Variants of a nanobody on the sulfite reductase gamma subunit

The target is the gamma subunit of bacterial dissimilatory-type sulfite reductase, and the binder is a nanobody of 116 residues. The surface it covers centres on a helix and the loop that follows. The helix offers the target's L77, R78, Y81 and E82, and the loop offers P85 and L86. Beyond them lie two positive residues, R90 and K100. The patch is therefore partly greasy, partly aromatic and edged with charge.

Target sequence: MAQLEVEGKVFEVDGDGFLTDPAVWNDDVAKLFAKYDGIEDLSEKHWAVVRIIRKNFEEKGNAPMIRTICQETGLKLREIYELFPLGPARGACRVAGLPKPDGCV

Starting binder sequence: EVQLVESGGGLVQAGGSLRLSCAASGSISSIDLMGWYRQAPGKQRVVVASISDEEFTYYSNSVKGRFTISRDNAKNTVYLQMNSLKPEDTAVYYCWLIDGSATEYWGQGTQVTVSS

Backbone model:
Amino acid sequence: MAQLEVEGKVFEVDGDGFLTDPAVWNDDVAKLFAKYDGIEDLSEKHWAVVRIIRKNFEEKGNAPMIRTICQETGLKLREIYELFPLGPARGACRVAGLPKPDGCV
Amino acid sequence: EVQLVESGGGLVQAGGSLRLSCAASGSISSIDLMGWYRQAPGKQRVVVASISDEEFTYYSNSVKGRFTISRDNAKNTVYLQMNSLKPEDTAVYYCWLIDGSATEYWGQGTQVTVSS
């Protein structure tokens, strides 16, 4: 069991940095995980992506397909990588507090 | 089972340039992203730049316009061209890779020191 420390707070994560207990996630946790990835502030576009991922996880238990994220946000794939330097899986899903996805977005 | 080997670090005067490279070897089925983090003394490791398999790039604001990331998919190698270096760029630079299964791999790091 690994730990991630951001701004004095410690979170239990798996070997790839994904939160092990999704129930501890909230907007403040998302901000701290984003800062760890170099995203100082979560913009409206960042939140649109994160909330779609979180909703899909809470309703279906998995990450949405990248196509779904793009369709619902109106963002292009390039914009997802510009918003999340670590991409949709390691970046956006991790910020959204998901466990490591089984199969990538 | 994946190994990342960085090279190109060193000591350079402010305003100078360095080019980092990182070769990935081992059992690599697919690569989503390659990139670079850096960690200055007493600070958290932060992303510098990344590049996807479709060559979509990200740059942190502190390096945008000065650093250029590129990759050679045939060699599974990522490069970071660092121009107009500042003392604030002094850090250990870590090569980093995400495969298609979202598994993260790290290099051992290479020191970059920029003197004024």

Binder numbering simply counts along the chain shown. In the starting model, CDR1 places L33 against Y81 and L86, while D32 hydrogen-bonds to Y81. In CDR2, the S50 side chain hydrogen-bonds to the backbone of P85, S52 and F56 lie on the helix, and Y58 rests on E82 and P85. In CDR3, W96 and I98 cover L86, T103 hydrogen-bonds to K100, and E104 forms a salt bridge with R90. Structures and changes in binding alike are computed here; nothing has been measured.

Each variant is compared with the baseline, the best design so far.

Variant 1. The mutations are S50Y and Y58P, both in CDR2. In the baseline, S50 hydrogen-bonds to the backbone of the target's P85, and Y58 packs against E82 and P85. The pair is predicted to weaken binding, and the baseline stays. The model gives no reliable placement, so new contacts cannot be read. One plausible reason is size: tyrosine is far bulkier than the serine it replaces.

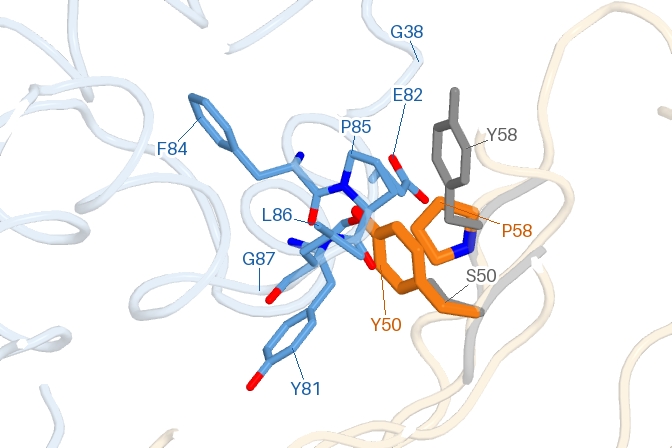
S50Y and Y58P in orange over the old side chains in gray, with the target's residues, including E82, P85 and L86, in blue. Only one of the repeated predictions is pictured each time, with dashes for its possible hydrogen bonds; the description keeps to bonds found in a majority of the models.

Variant 2. Three neighbours in CDR3 change: A102F, T103R and E104L. A102 makes only marginal contact with the target, T103 hydrogen-bonds to K100, and E104 holds its salt bridge with R90. The modelled interface improves, and all three mutations enter the baseline. F102 now covers A89, P101 and G103, and its backbone hydrogen-bonds to R90. R103 makes only slight contact, and L104 lies against R90 without the salt bridge. The broad aromatic ring of F102 probably helps, though the three mutations were not separated.

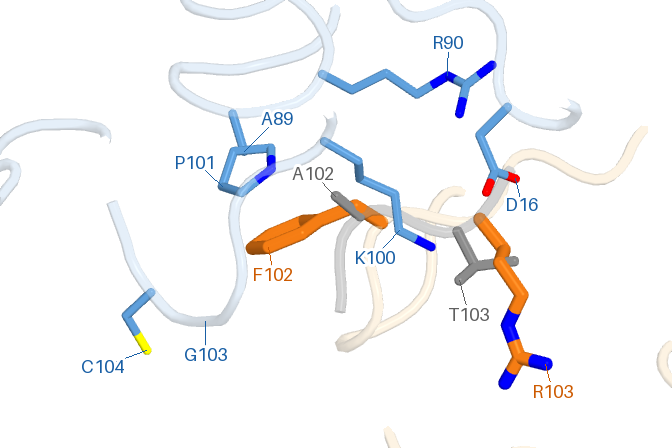
A102F and T103R near the target's D16, A89, R90, K100 and P101.

Variant 3. S50R, S52T and Y58H alter three CDR2 positions. S50 bonds to the backbone of P85, S52 sits on Y81, and Y58 covers E82 and P85. A large predicted loss follows, so the baseline is unchanged. No dependable pose emerges to show what the new residues touch. Arginine is long and charged where serine is small and neutral, which may be part of the trouble.

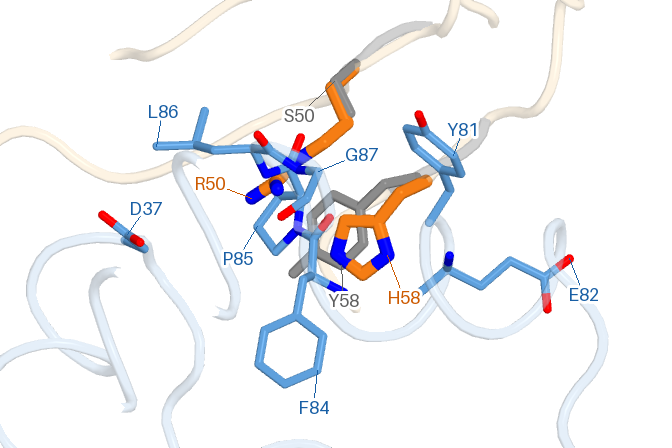
S50R and Y58H beside the target's Y81, E82, P85 and L86.

Variant 4. T57G and Y58R fall in CDR2, F102I in CDR3. T57 only grazes E82; Y58 packs on E82 and P85; F102 covers A89, P101 and G103, with a backbone hydrogen bond to R90. Binding is predicted to be much worse, and none of the mutations is kept. The new contacts are unresolved. Isoleucine is smaller than phenylalanine and has no aromatic ring, so it may cover this patch less well.

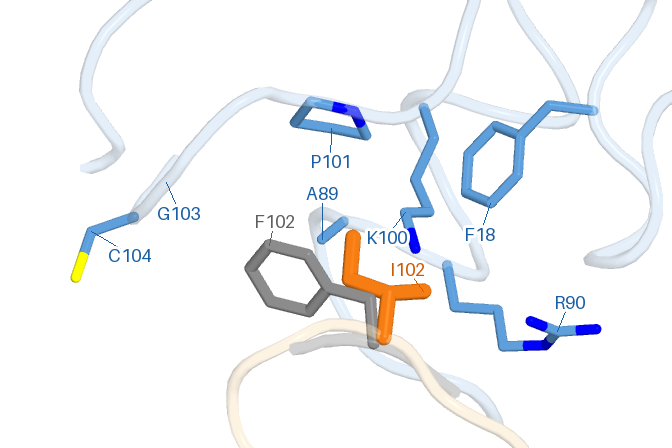
F102I near the target's A89, R90, K100, P101 and G103.

Variant 5. S50H and Y58A return to the CDR2 pair that faces P85, where S50 supplies a hydrogen bond and Y58 a packing surface that also reaches E82. The modelled interface deteriorates sharply, leaving the baseline in place. With no trustworthy pose, the cause stays open. Alanine is too small to replace the tyrosine's contact area, which may contribute.

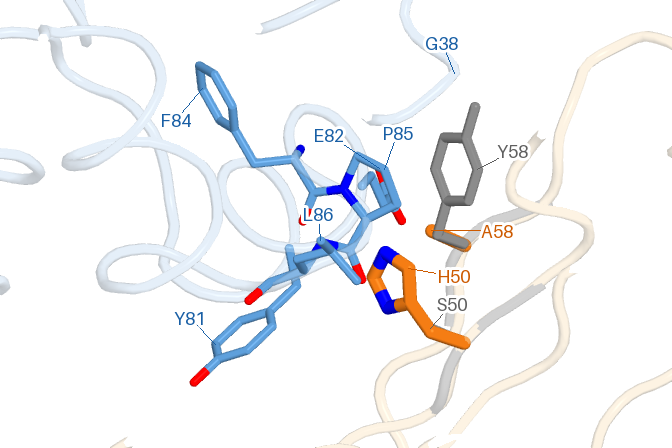
S50H and Y58A with the target's Y81, E82, P85 and L86.

Variant 6. L33V is in CDR1 and L104Q in CDR3. L33 packs against Y81, L86 and G87, and L104 lies on R90. The variant is predicted to bind far worse, so both leucines remain. The model does not settle on a position for either new side chain. Valine is shorter than leucine and glutamine is polar, so both mutations probably reduce greasy contact.

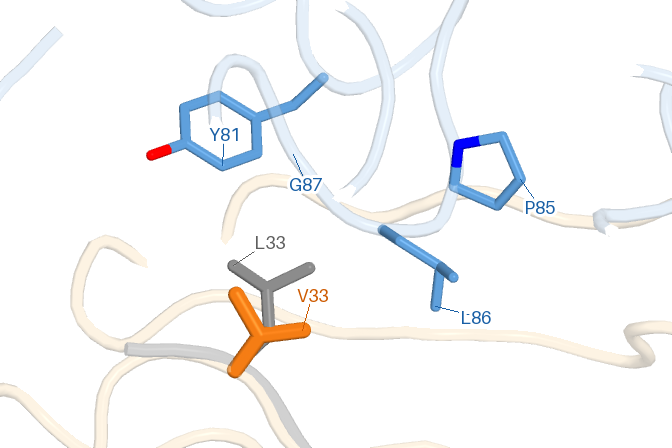
L33V beside the target's Y81, P85, L86 and G87.

Variant 7. Y58L and I98T join CDR2 to CDR3. Y58 touches E82 and P85; I98 touches L86 and R90. The result is a large predicted loss, and the baseline carries on unaltered. Nothing firm can be said about the new contacts. Threonine is more polar than isoleucine, a likely poor exchange beside L86.

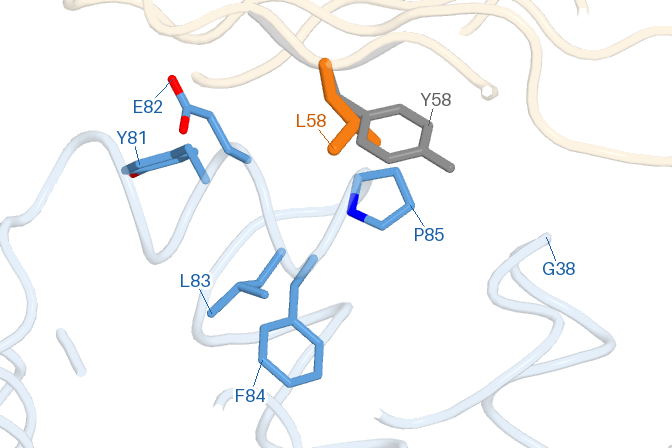
Y58L near the target's Y81, E82, L83 and P85.

Variant 8. L33D, Y58W and I98R change one position in each CDR. L33 packs on Y81, L86 and G87, Y58 on E82 and P85, and I98 on L86 and R90. Binding is predicted to weaken severely, and all three mutations are dropped. Again the pose is too uncertain to interpret. Two charged residues replace greasy ones that face L86, and R98 would also bring positive charge towards R90, so a clash of chemistry is likely.

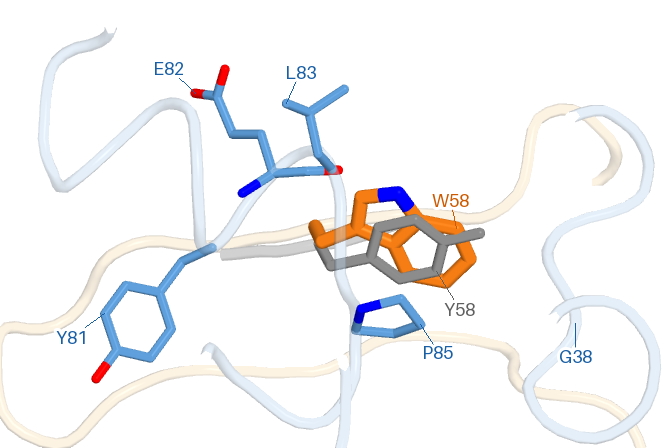
Y58W near the target's Y81, E82 and P85.

Variant 9. L33Y and S50N lie in CDR1 and CDR2. L33 rests on Y81, L86 and G87, while S50 bonds to the backbone of P85. The predicted loss is again large, and the baseline holds. No clear placement is available for Y33 or N50. Both new side chains are larger than the old ones, so crowding is possible.

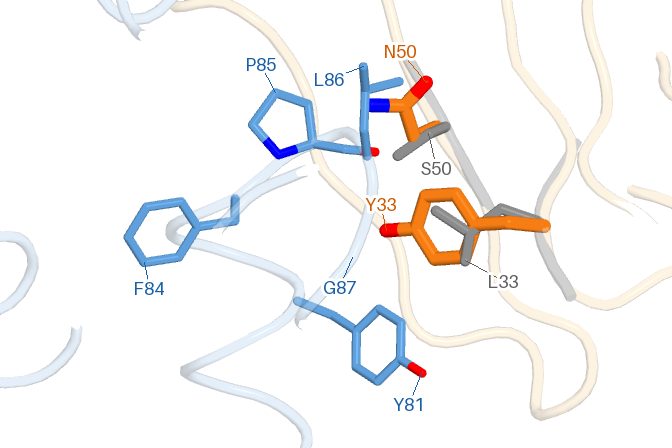
L33Y and S50N beside the target's Y81, P85, L86 and G87.

Variant 10. F56M is in CDR2, S101E and R103L in CDR3. F56 covers L77, R78 and Y81; the backbone of S101 hydrogen-bonds to K100; R103 lightly contacts D16, R90 and K100. The modelled interface becomes much worse, so the mutations are set aside. The new contacts cannot be traced. Methionine lacks the aromatic ring that F56 lays on the helix, which may matter.

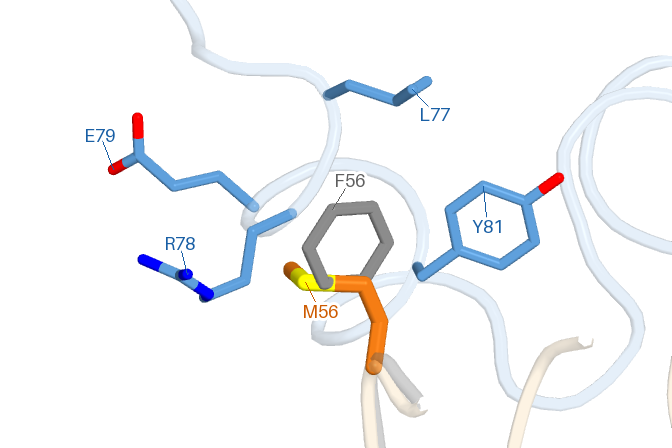
F56M near the target's L77, R78 and Y81.

Variant 11. S50E, Y58F and I98F are tested together. S50 hydrogen-bonds to the backbone of P85, Y58 packs on E82 and P85, and I98 on L86 and R90. Binding is predicted to be far worse, and the baseline is retained. The pose is unreliable. Y58F is a mild change, removing only a hydroxyl, so the added size and charge of E50 or the bulk of F98 seem likelier causes, though nothing here separates them.

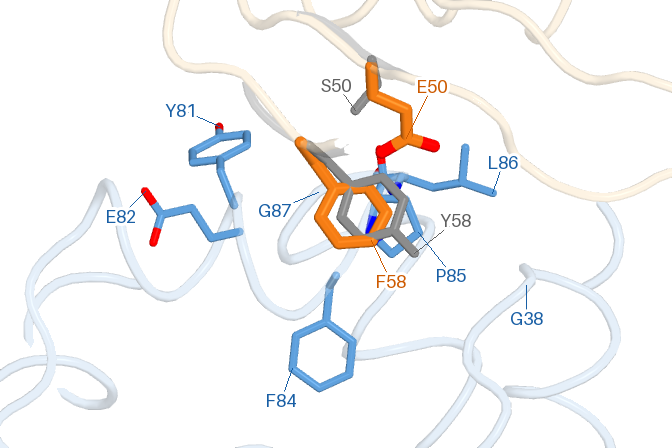
S50E and Y58F with the target's E82, P85, L86 and G87.

Variant 12. L33T and Y58G pair CDR1 with CDR2. L33 packs on Y81, L86 and G87, and Y58 on E82 and P85. This variant is predicted to bind better, and both mutations join the baseline. T33 touches Y81, and its side chain hydrogen-bonds to the backbone of P85. G58 has no steady contact. The binder's framework gains most: Q44 reaches K35, R45 hydrogen-bonds to the backbone of Y36, and V46 meets E40. S50 and F102 lose their hydrogen bonds. Removing the Y58 ring may let the framework sit closer, but neither mutation was tried alone.

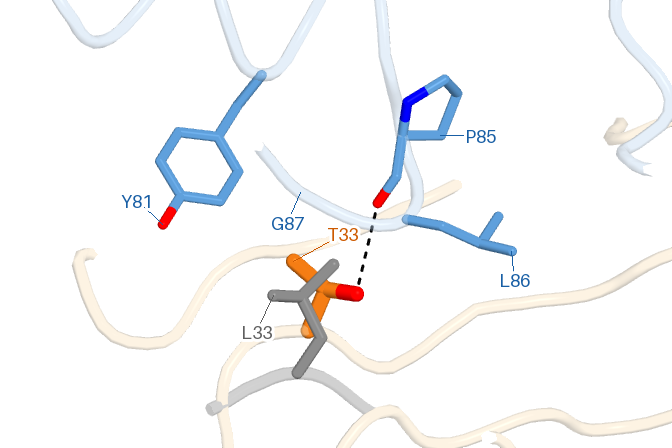
L33T beside the target's Y81, P85, L86 and G87.

Variant 13. S52V is in CDR2 and R103H in CDR3. S52 packs on Y81; R103 now packs on D16, although its positive charge also lies near that of K100. A large predicted loss results, and S52 and R103 stay. The model offers no secure view of the replacements. Histidine is usually less charged than arginine, so it may suit the acidic D16 less well.

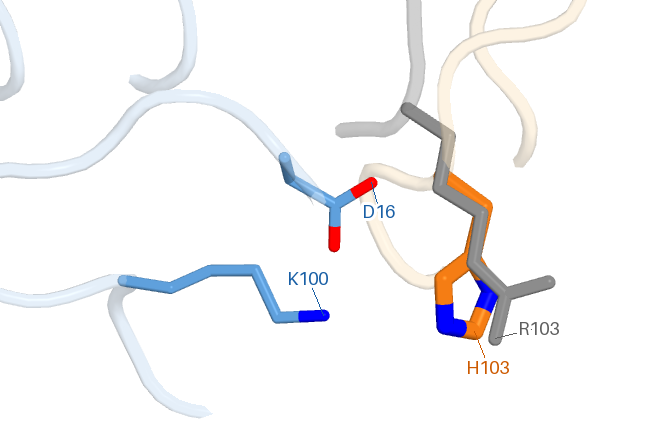
R103H between the target's D16 and K100.

Variant 14. S50G, F56Y and S101K are the mutations. S50 packs on P85, F56 on L77, R78 and Y81, and the S101 backbone hydrogen-bonds to K100. Binding is predicted to weaken, so the baseline does not change. Y56 keeps the same three neighbours, G50 scarcely meets P85, and K101 loses its bond. The binder also shifts, and D32 and T33 lose their hydrogen bonds. Placing a lysine near the target's K100 probably adds repulsion.

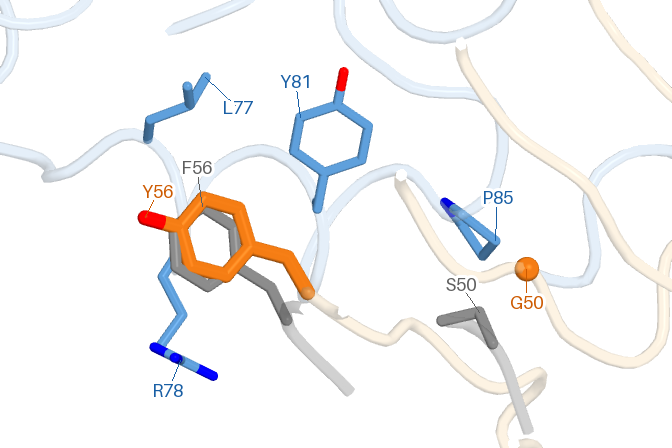
S50G and F56Y near the target's L77, R78, Y81 and P85.

Variant 15. D32P is in CDR1 and T57N in CDR2. D32 hydrogen-bonds to Y81, while T57 only brushes E82. The prediction is a plain loss, and neither mutation is kept. N57 gains a hydrogen bond to R78, but P32 has no steady contact, and T33 loses its links to Y81 and P85. The proline side chain cannot hydrogen-bond as aspartate does, which probably outweighs the gain at N57.

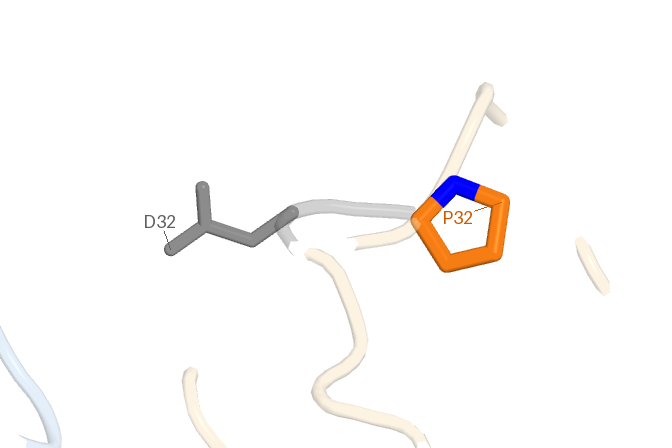
D32P, with the old binder laid onto the new pose and no target residue close enough to be drawn.

Variant 16. S50W and F102W each bring in a tryptophan. S50 packs on P85, and F102 on A89, K100, P101 and G103. The modelled interface deteriorates greatly; serine and phenylalanine remain. No believable pose shows where the new rings go. Tryptophan is much larger than serine and also larger than phenylalanine, so poor fit is a reasonable guess.

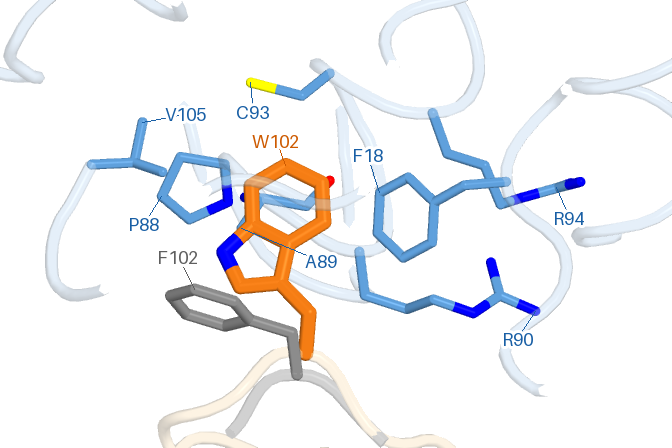
F102W near the target's F18, A89, R90 and C93.

Variant 17. T33I is in CDR1 and S101N in CDR3. T33 packs on Y81 and hydrogen-bonds to the backbone of P85; the S101 backbone hydrogen-bonds to K100. A predicted gain follows, and both mutations enter the baseline. I33 covers Y81 and L86, N101 keeps the backbone bond, and D32 loses its bond to Y81. Isoleucine is greasier than threonine and so probably suits L86 better.

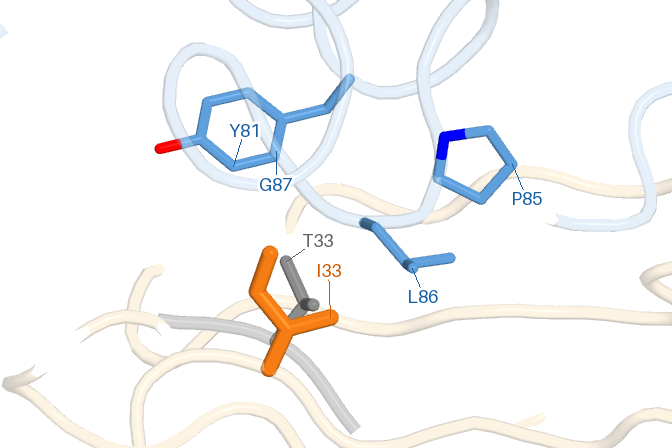
T33I beside the target's Y81, P85, L86 and G87.

Variant 18. I33T and G58Y change CDR1 and CDR2. I33 packs on Y81 and L86, whereas G58 hardly meets E82. The pair is predicted to weaken binding, and the baseline stands. Y58 does pack on E82 and P85, and R45 touches Y36, but T33 makes only faint contact with Y81 and P85, and S50 loses P85. The lost greasy contact at position 33 may cost more than the tyrosine returns.

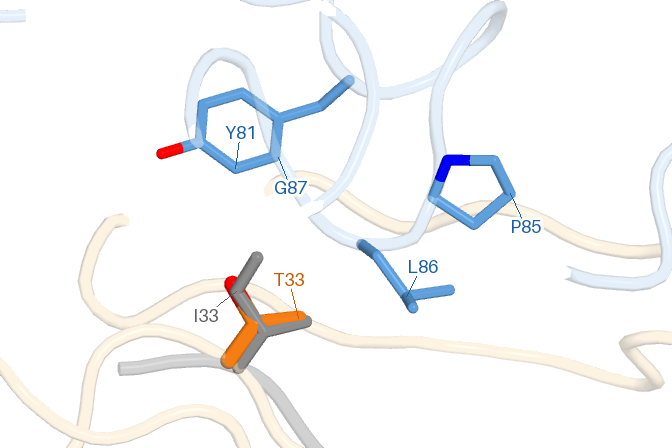
I33T beside the target's Y81, P85, L86 and G87.

Variant 19. I98E, F102M and L104I all fall in CDR3. I98 and L104 each pack on L86 and R90, and F102 covers A89, K100, P101 and G103. Binding is predicted to be worse, so none is carried forward. E98 forms a salt bridge with R90, and M102 adds F18 and a backbone hydrogen bond to R90. Yet the binder shifts, R45 and V46 lose their contacts, and residues 98 and 104 no longer cover L86. That lost greasy contact probably outweighs the new charge pair.

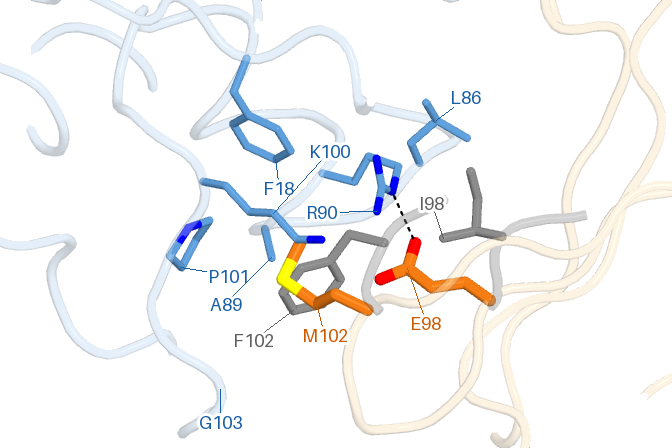
I98E and F102M near the target's F18, L86, A89, R90 and K100.

The best design is therefore the baseline set by variant 17. It differs from the start by L33I, Y58G, S101N, A102F, T103R and E104L. It is predicted to bind far better than the starting design, with moderate confidence in the modelled interface.

Final binder sequence: EVQLVESGGGLVQAGGSLRLSCAASGSISSIDIMGWYRQAPGKQRVVVASISDEEFTGYSNSVKGRFTISRDNAKNTVYLQMNSLKPEDTAVYYCWLIDGNFRLYWGQGTQVTVSS

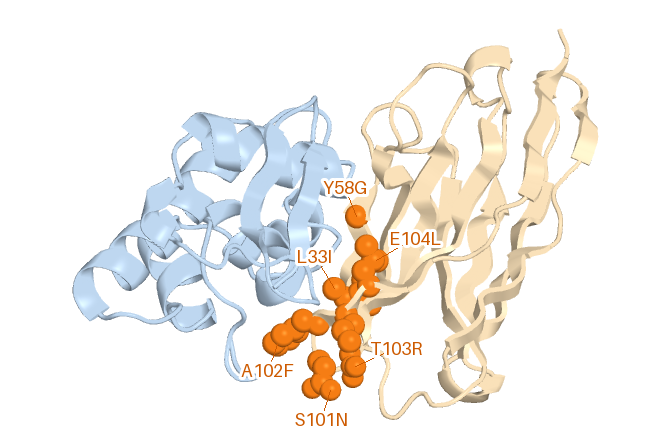
The whole final complex, with the target in pale blue, the binder in pale orange and the side chains that differ from the start as orange spheres.

What this target wants from a binder, as far as the predictions go, is greasy cover over L86 and Y81. I33, W96, I98 and L104 supply much of it. Position 33 favours isoleucine in the final setting; aspartate, tyrosine and valine appear only in losing combinations. At 98, every replacement tried, whether polar, charged or aromatic, belongs to a losing variant. At 104, leucine is favoured even though it gave up a salt bridge.

Aromatic side chains suit two places: F56 on the target's L77, R78 and Y81, and F102 on the patch from A89 to G103. Nearby, R103 can meet the acidic D16, and N101 keeps a backbone hydrogen bond to K100. Extra positive charge at 101 looks unwise.

Position 50 is best left as serine. Larger residues and glycine all sit in losing variants, though always beside other mutations. S52 also looks worth keeping. Glycine at 58 is favoured in company with the right residue at 33, where it accompanies framework contacts from Q44, R45, V46 and V47 to the stretch from K35 to E40. Alanine at 58 lost alongside S50H, so small size alone may not be enough.

The predictions favour keeping these contacts together and avoiding charge against L86, bulk at position 50 and trades of broad packing for a single polar bond. Most mutations were tested in groups, so each position's own share remains uncertain.